The target was an HD domain-containing protein from bacteria.

Target sequence: MDARRGDWIQTYTLKQFWPLDPRPEDVDIQDIGHALSMQCRFTGHCHTFYSVAEHCVRVSERAGTLMQQIGGFSHDVMRAMQWGLLHDAAEAYLVDLARPVKHDESMAAYRRAERQVMIAVRAKFGLVGGLPDEVKDADNDLLWTEARDLFPSCHPAWTWRGEPLAERIQPMTQPEAKAAFLARFSVLFGAEVAR

Starting minibinder sequence: MTLEEFIQKQLKGFWELLTQDDDVDHDEDYENDGRHIRYYLDYKLKIFIKENKLDISNEEAVKVADIYIKEFLKELRAYRASR

Predicted starting complex, target first:
């Protein structure tokens, strides 16, 4: 194995993690669940705390529903739910950046680091293939729903391209979101935990 | 499944990831992608060898994988150049 690149951070479970040289052995779902539950969506500008962990649970559920609606087999539904839960897992180590910052051309190195962390996550938990379209669609459905429920109103220049889901979001507390995230992980990955 | 078939299956998944219509298409750091694919395969090969009781060391299996990684990166570079 090559020498480690860059510097390391201490994780919640007291592991060394190198954000610019991630390896599957360094990944731990307890670190991911904790860190995502501690991060607020929308860079904290929503009117109440709403964690990335809760977002991931909701995207996982929605992606499964969308895959079922198009007639996906049970394994496709499971894959959509798994990817939905972990699609933002790299943010546990690299934080959630506002889209205009993350997608600026000057932030290419950040996006490369994000991709590389996801490669390690994929190895650790057995995610296969690319990100399903149903996860992207679910993420958008949740974006519209979150914009409706988590801001007092939306700026008139904010152009919506879809409808919010019928059910309203009442945000979980941080401990509830962490528990929900980890419980869902256990359900979705329990039979596929690497030996 | 053979060792080589397993490696190729993993790389097919990376092809799907790295050629989706997103930011990855313009990444010029092929050596860095290769490094992290190698970390991924090192991790997965240890499990595959053990579960299938293959008569090959982890070090030897990674060397085989490296041949496939180099070919994969060559194809990825050609694909990106054609866009």
């Amino acid at each position: 194995m090559d020498a480690r690149r860059g510097d390391w951070i201490q994780t919640y479970t007291l592991k060394q993690f190198w954000p610019l040289d991630p390896r599957p052995e360094d990944v731990d779902i307890q670190d991911i669940g904790h860190a995502l539950s501690m991060q607020c969506r929308f860079t904290g500008h929503c009117h109440t705390f709403y964690s990335v962990a809760e977002h991931c649970v909701r995207v996982s559920e929605r992606a499964g529903t969308l895959m079922q609606q198009i007639g996906g087999f049970s394994h496709d539904v499971m894959r959509a739910m798994q990817w939905g839960l972990l699609h933002d897992a790299a943010e546990a180590y690299l934080v959630d950046l506002a889209r205009p910052v993350k997608h600026d051309e000057s932030m290419a190195a950040y996006r490369r680091a994000e991709r590389q962390v996801m490669i390690a996550v994929r190895a650790k938990f057995g995610l296969v293939g690319g990100l399903p379209d149903e996860v992207k669609d679910a993420d958008n459905d949740l974006l519209w729903t979150e914009a409706r429920d988590l801001f007092p109103s939306c700026h008139p220049a904010w152009t919506w391209r879809g409808e919010p889901l019928a059910e309203r979001i009442q945000p979980m507390t941080q401990p509830e979101a962490k528990a929900a995230f980890l419980a869902r992980f256990s359900v979705l990955f329990g039979a596929e935990v690497a030996r | 499944m053979t060792l080589e078939e397993f490696i190729q299956k993993q790389l097919k998944g990376f092809w799907e990831l790295l050629t989706q219509d997103d930011d990855v298409d313009h990444d010029e750091d092929y050596e860095n992608d290769g490094r992290h694919i190698r970390y991924y395969l090192d991790y997965k090969l240890k499990i595959f060898i053990k579960e299938n009781k293959l008569d090959i060391s982890n070090e030897e299996a990674v060397k085989v994988a490296d041949i496939y990684i180099k070919e994969f990166l060559k194809e990825l570079r050609a694909y990106r150049a054609s866009r």

Every structure and binding outcome described here was computed, not measured.

## Mutant 1: Leu17 to Phe

Leu17, in the binder's first helix, rested against target Arg122. Changing it to Phe was a large predicted improvement on the starting design, and the change was kept. The ring reached target Trp83, Arg115, Met118, Ile119, Arg122 and Gly130, probably filling a largely nonpolar pocket that leucine could not.

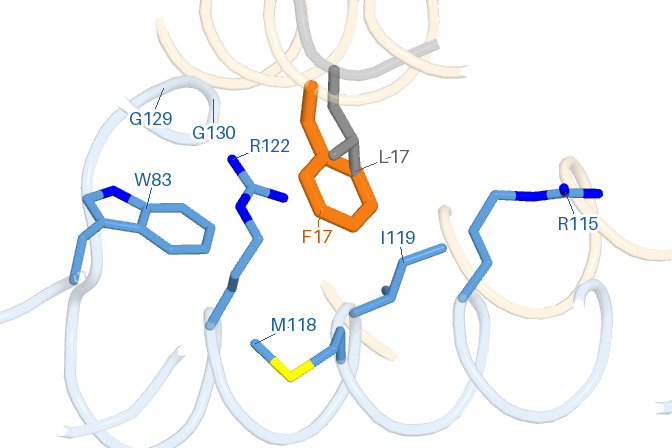
Leu17 to Phe, old side chain gray and new orange, with target residues including Trp83, Met118 and Arg122 in blue. In every panel, a dashed line is a polar contact in that particular model; the text follows the consensus of the predictions, so the two can differ.

## Mutant 2: Phe17 to His, Tyr43 to Phe

Binder Phe17 occupied that pocket, while Tyr43, in the second helix, lay against target Pro24, Ala123 and Lys124. For predicted binding, substituting His and Phe was highly detrimental. No reliable binding pose emerged. The smaller, more polar histidine may have suited the pocket poorly, but the lost tyrosine hydroxyl could also have mattered.

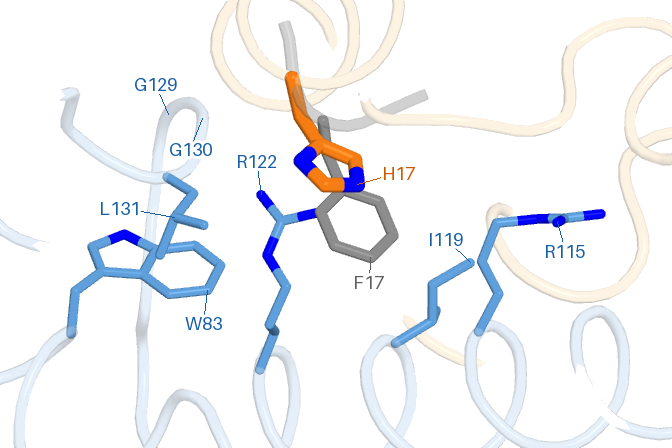
Phe17 to His, with target Trp83, Ile119 and Arg122.

## Mutant 3: Tyr40 to Asn

Tyr40, in the binder's second helix, touched target Ile119, Arg122 and Ala123. Predicted affinity with Asn trailed that of the best design so far. Asn touched target Pro24, Ile119 and Ala123 and hydrogen-bonded to the Ala120 backbone, but missed Arg122, and contacts elsewhere shifted. The new bond apparently could not replace a broad aromatic surface.

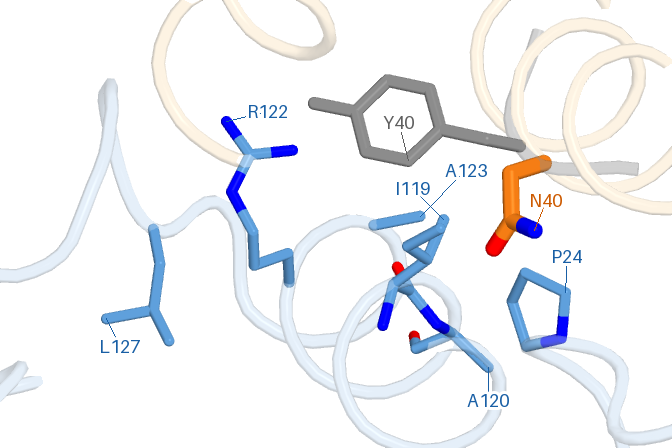
Tyr40 to Asn, with target Ile119, Ala120, Arg122 and Ala123.

## Mutant 4: Phe17 to Leu, Asn32 to Asp

Binder Phe17 filled the pocket, and Asn32, in the second helix, hydrogen-bonded to target Arg5 and touched Arg112. Introducing Leu and Asp was a predicted step backward. Asp formed salt bridges with both arginines, but Leu reached only target Ile119, so poorer pocket filling probably outweighed the added attraction.

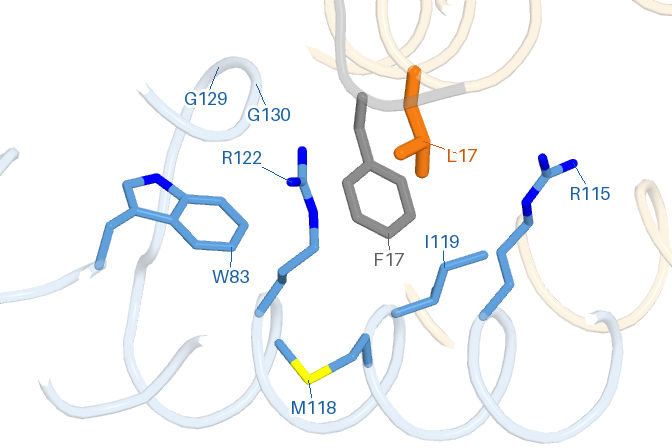
Phe17 to Leu, with target Trp83, Met118 and Ile119.

## Mutant 5: Asn32 to Tyr

Here binder Asn32, beside target Arg5 and Arg112, changed alone. Tyr was strongly detrimental to modelled binding. It lay against target Arg5, Arg112 and Gln116 but lost the hydrogen bond to Arg5, suggesting that this polar patch favored a compact side chain.

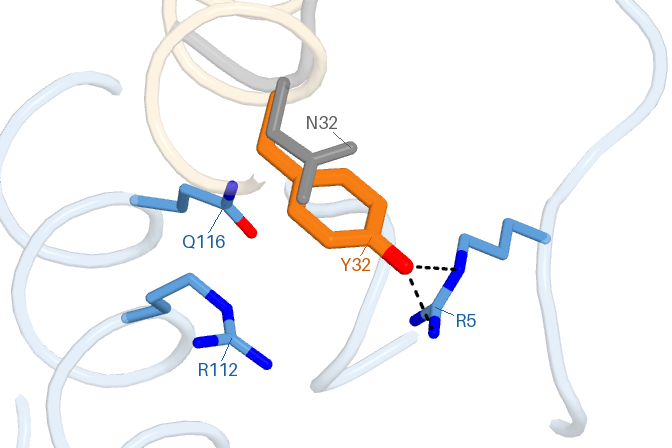
Asn32 to Tyr, with target Arg5, Arg112 and Gln116.

## Mutant 6: Asp23 to Tyr

Asp23, in the binder's loop, formed a salt bridge with target Arg111. With Tyr, computed affinity fell below that of the best design so far. The ring rested on target Arg115 instead, and binder His36 lost touch with target Ile119. Accommodating a bulky ring may have disturbed the surrounding fit.

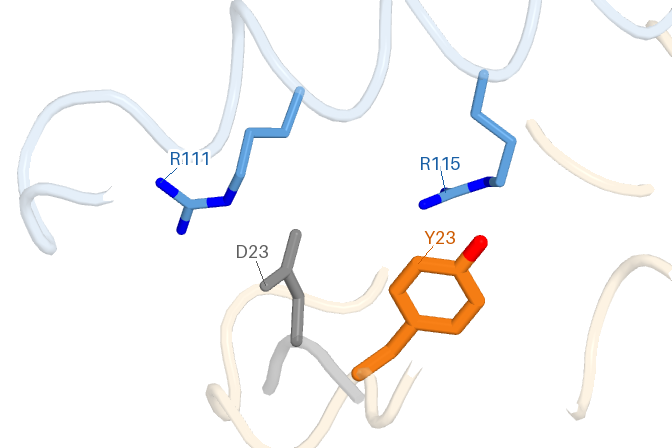
Asp23 to Tyr, with target Arg111 and Arg115.

## Mutant 7: Phe14 to Thr

Phe14, in the binder's first helix, leaned on target Ile119. Thr was a predicted improvement and was carried forward. Both Thr14 and the backbone of binder Gly13 hydrogen-bonded to target Arg122. Removing the ring may have let the helix settle more comfortably against that arginine.

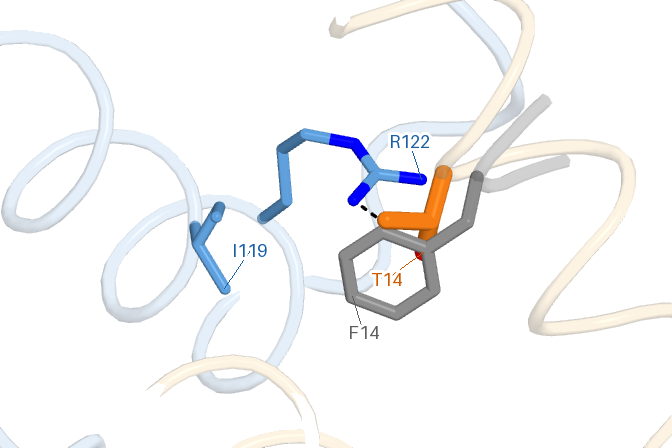
Phe14 to Thr, with target Ile119 and Arg122.

## Mutant 8: Thr14 to Asp, Lys44 to Phe

Binder Thr14 hydrogen-bonded to target Arg122, and Lys44, in the binder's second helix, touched target Ala123. As far as predicted binding went, Asp and Phe together were very harmful. The binder could not be placed with confidence, so contacts offered no explanation, and neither change could be blamed alone.

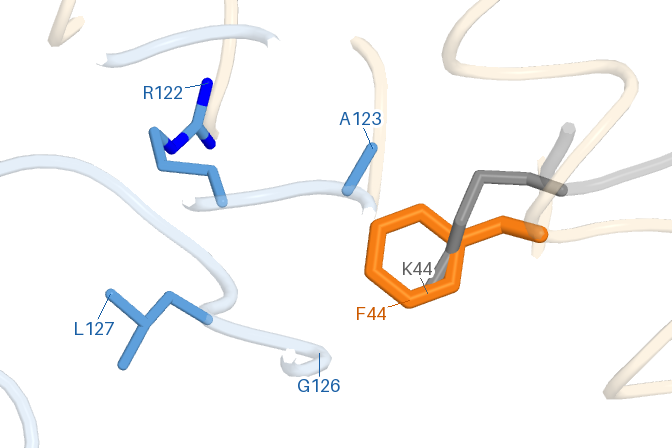
Lys44 to Phe, with target Arg122, Ala123 and Gly126.

## Mutant 9: Phe17 to Asp, Tyr43 to Arg

Binder Phe17 sat in the pocket, and Tyr43 covered target Pro24, Glu25, Ala123 and Lys124. With Asp and Arg, expected affinity lagged far behind the best design so far. The complex had no dependable pose. Burying charge in place of aromatic rings is costly, a plausible problem at either site.

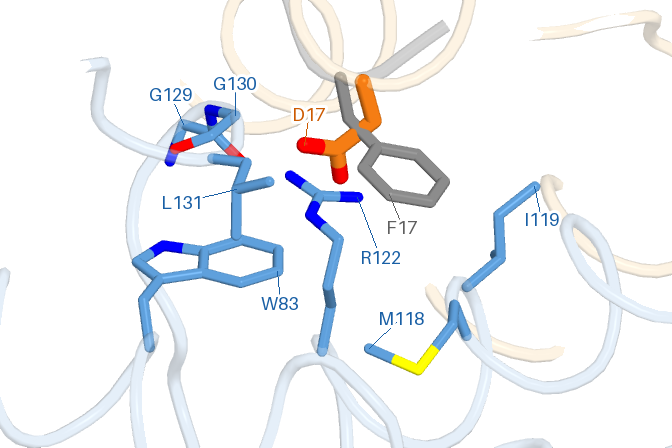
Phe17 to Asp, overlaid on the earlier design's pose, with target Trp83, Met118 and Ile119.

## Mutant 10: Phe17 to Tyr, Asp42 to Ser

While binder Phe17 held the pocket, Asp42 in the second helix sat near the similarly charged target Glu25. Tyr and Ser left predicted binding about the same and were not kept. Tyr preserved all the pocket contacts, suggesting that either six-membered ring fitted. Ser made no lasting contact, and removing the possible repulsion brought no evident gain.

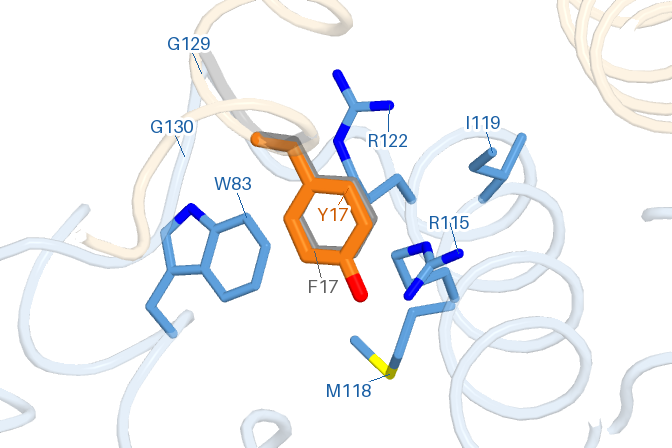
Phe17 to Tyr, with target Trp83, Met118, Ile119 and Arg122.

## Mutant 11: Thr14 to Ile, Asn32 to Asp

Binder Thr14 and Asn32 now hydrogen-bonded to target Arg122 and Gln116, respectively. Ile and Asp together were roughly neutral for predicted binding and were set aside. Ile only grazed Arg122, while Asp kept the Gln116 bond and paired with target Arg5. Either the effects cancelled, or threonine's hydrogen bond mattered less than removing the original ring.

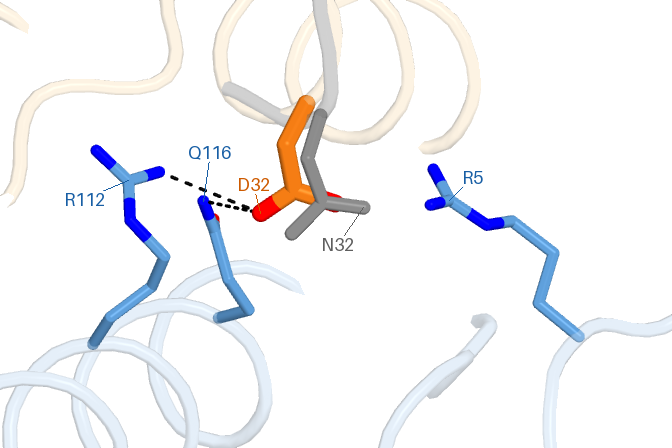
Asn32 to Asp, with target Arg5, Arg112 and Gln116.

## Mutant 12: Asp33 to Leu, Asp66 to Glu

Asp33, in the binder's second helix, brushed target Gln116, while Asp66, in its third, had no regular partner on the target. Predicted affinity with Leu and Glu exceeded that of the best design so far, and both were kept. Leu only skimmed target Ile119, and Glu66 made no stable contact. However, binder loop residues Asp25 and Glu28 gained salt bridges to target Arg112 as some other contacts lapsed. The benefit may have been indirect, and neither change was tested alone.

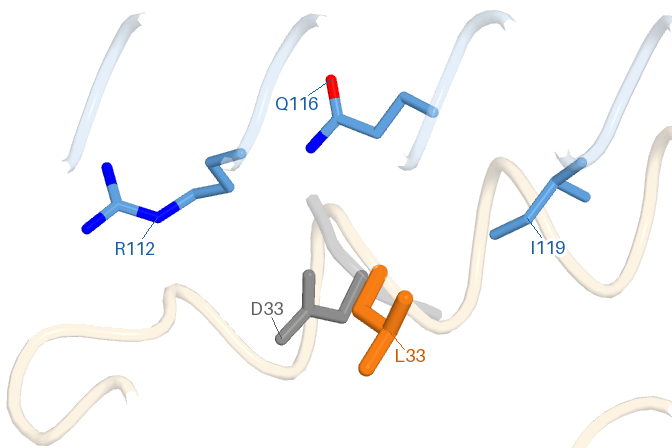
Asp33 to Leu, with target Arg112, Gln116 and Ile119.

## Mutant 13: Phe17 to Val, Tyr39 to Lys

Binder Phe17 filled the pocket, and Tyr39, in the second helix, lay against and hydrogen-bonded to target Asp21 and Arg23. Val and Lys brought a large predicted regression, with no trustworthy pose. Valine was probably too short for the pocket, and lysine may have been repelled by Arg23, though their effects could not be separated.

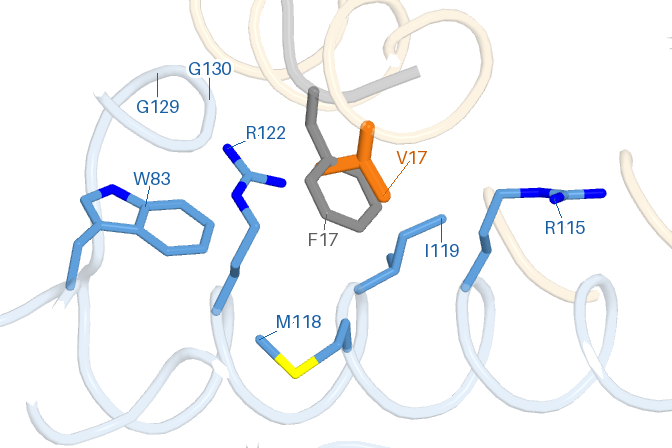
Phe17 to Val, with target Trp83, Met118 and Ile119.

## Mutant 14: Glu51 to Asp

Glu51, in the binder's second helix, had no persistent target contact. Shortening it to Asp was essentially neutral for modelled binding, so Glu stayed. Asp scarcely reached target Arg195, consistent with a peripheral position.

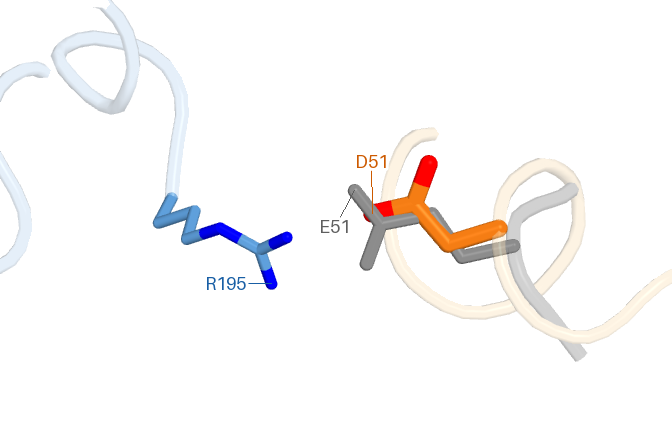
Glu51 to Asp, with target Arg195.

## Mutant 15: His36 to Phe, Asp42 to Lys

In the binder's second helix, His36 touched target Pro22 and Gln116, and binder Asp42 lay near target Glu25. Computed affinity with Phe and Lys roughly matched the best design so far, and neither was retained. Phe added contacts with target Asp21 and Ile119, but binder Tyr39 lost its packing against that aspartate, perhaps offsetting the gain. Lys found no steady partner.

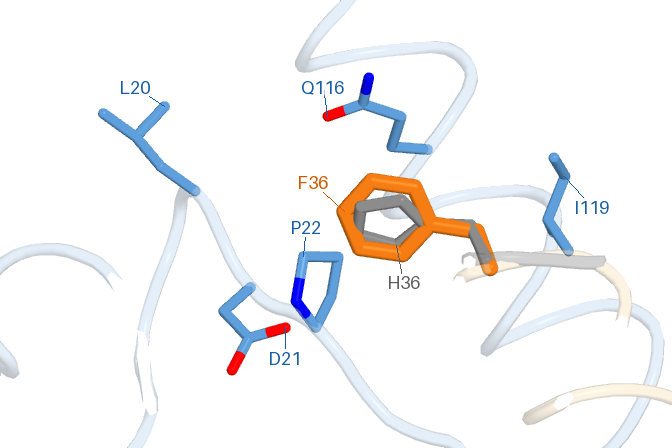
His36 to Phe, with target Asp21, Pro22, Gln116 and Ile119.

## Mutant 16: Asp27 to Glu

Asp27, in the binder's loop, lightly touched target Arg112. Glu made no appreciable difference to predicted binding and was dropped. It formed a backbone hydrogen bond with Arg112, but with the charge unchanged, the extra length apparently offered little.

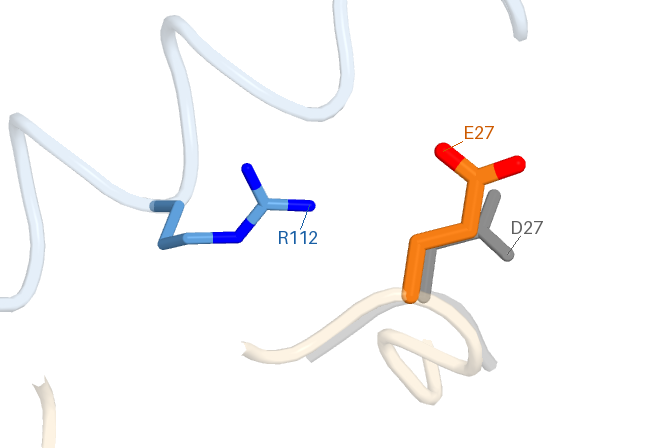
Asp27 to Glu, with target Arg112.

## Mutant 17: Asp23 to Lys

Binder Asp23 still paired with target Arg111. Reversing its charge with Lys was about neutral for predicted binding, and Asp remained. Lys made no lasting contact, and other loop salt bridges, to target Lys136 and Arg112, disappeared. These bridges seemed dispensable, so the earlier setback with Tyr more likely reflected its ring than the lost charge.

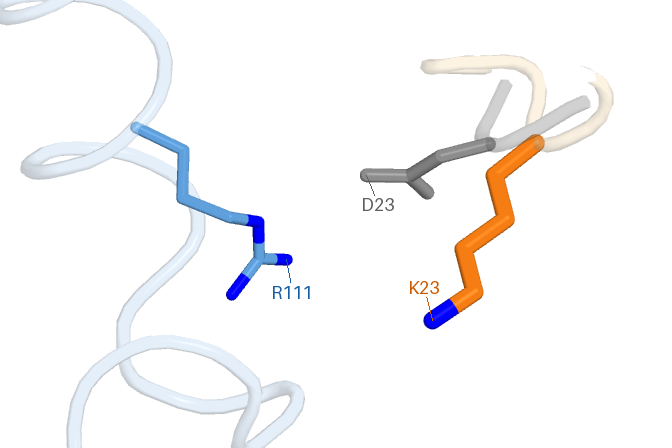
Asp23 to Lys, with target Arg111.

## Mutant 18: Phe17 to Arg, Arg35 to Glu

Binder Phe17 occupied the pocket, while Arg35, in the second helix, paired with target Asp21 and lay against target Arg5. With Arg and Glu, predicted affinity fell far short of the best design so far. No convincing pose was found. A positive charge in an arginine-flanked pocket, the loss of the Asp21 pairing, or both could have been responsible.

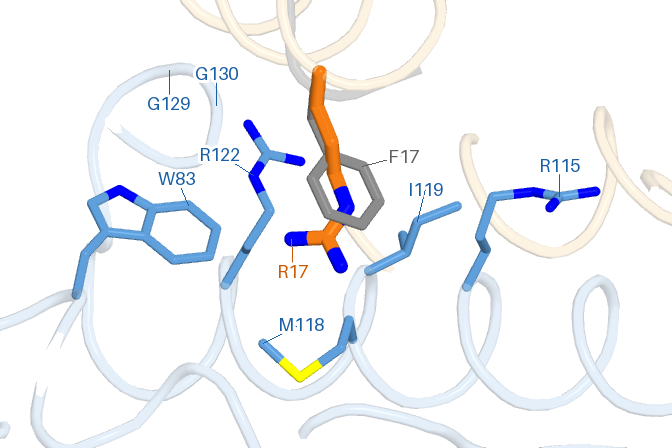
Phe17 to Arg, overlaid on the earlier design's pose, with target Trp83, Arg115 and Arg122.

## The best design and what the predictions favored

Mutant 12 was the best overall, with predicted binding far better than the start. It carried Phe14 to Thr, Leu17 to Phe, Asp33 to Leu and Asp66 to Glu.

Final sequence: MTLEEFIQKQLKGTWEFLTQDDDVDHDEDYENLGRHIRYYLDYKLKIFIKENKLDISNEEAVKVAEIYIKEFLKELRAYRASR

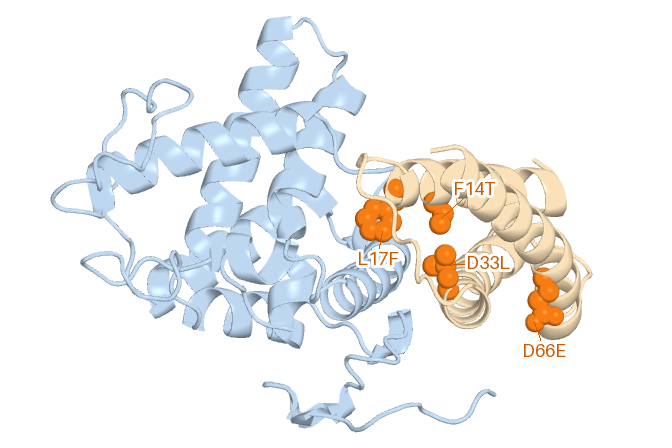
The final complex, target pale blue and binder pale orange, with side chains differing from the start as orange spheres.

Above all, the predictions favored Phe, or apparently Tyr, at binder position 17, filling the pocket around target Trp83, Met118, Ile119 and Arg122. Every mutant that put a smaller or charged residue there fared worse, although each carried a second change. Binder Tyr39, Tyr40 and Tyr43 extended the aromatic face across target Asp21 to Pro24 and Ile119 to Lys124, with only Tyr40 tested alone.

Around this core, the predictions favored a modest side chain such as Thr at binder position 14, a compact polar one at 32, and Leu33 together with Glu66. The acidic loop faced target Arg111, Arg112 and Arg115, though individual salt bridges seemed expendable, and binder positions 27, 36, 42 and 51 tolerated the changes tried. The predictions argued against bulky rings at 14, 23 and 32, and against trading the central aromatic residues for small or charged ones.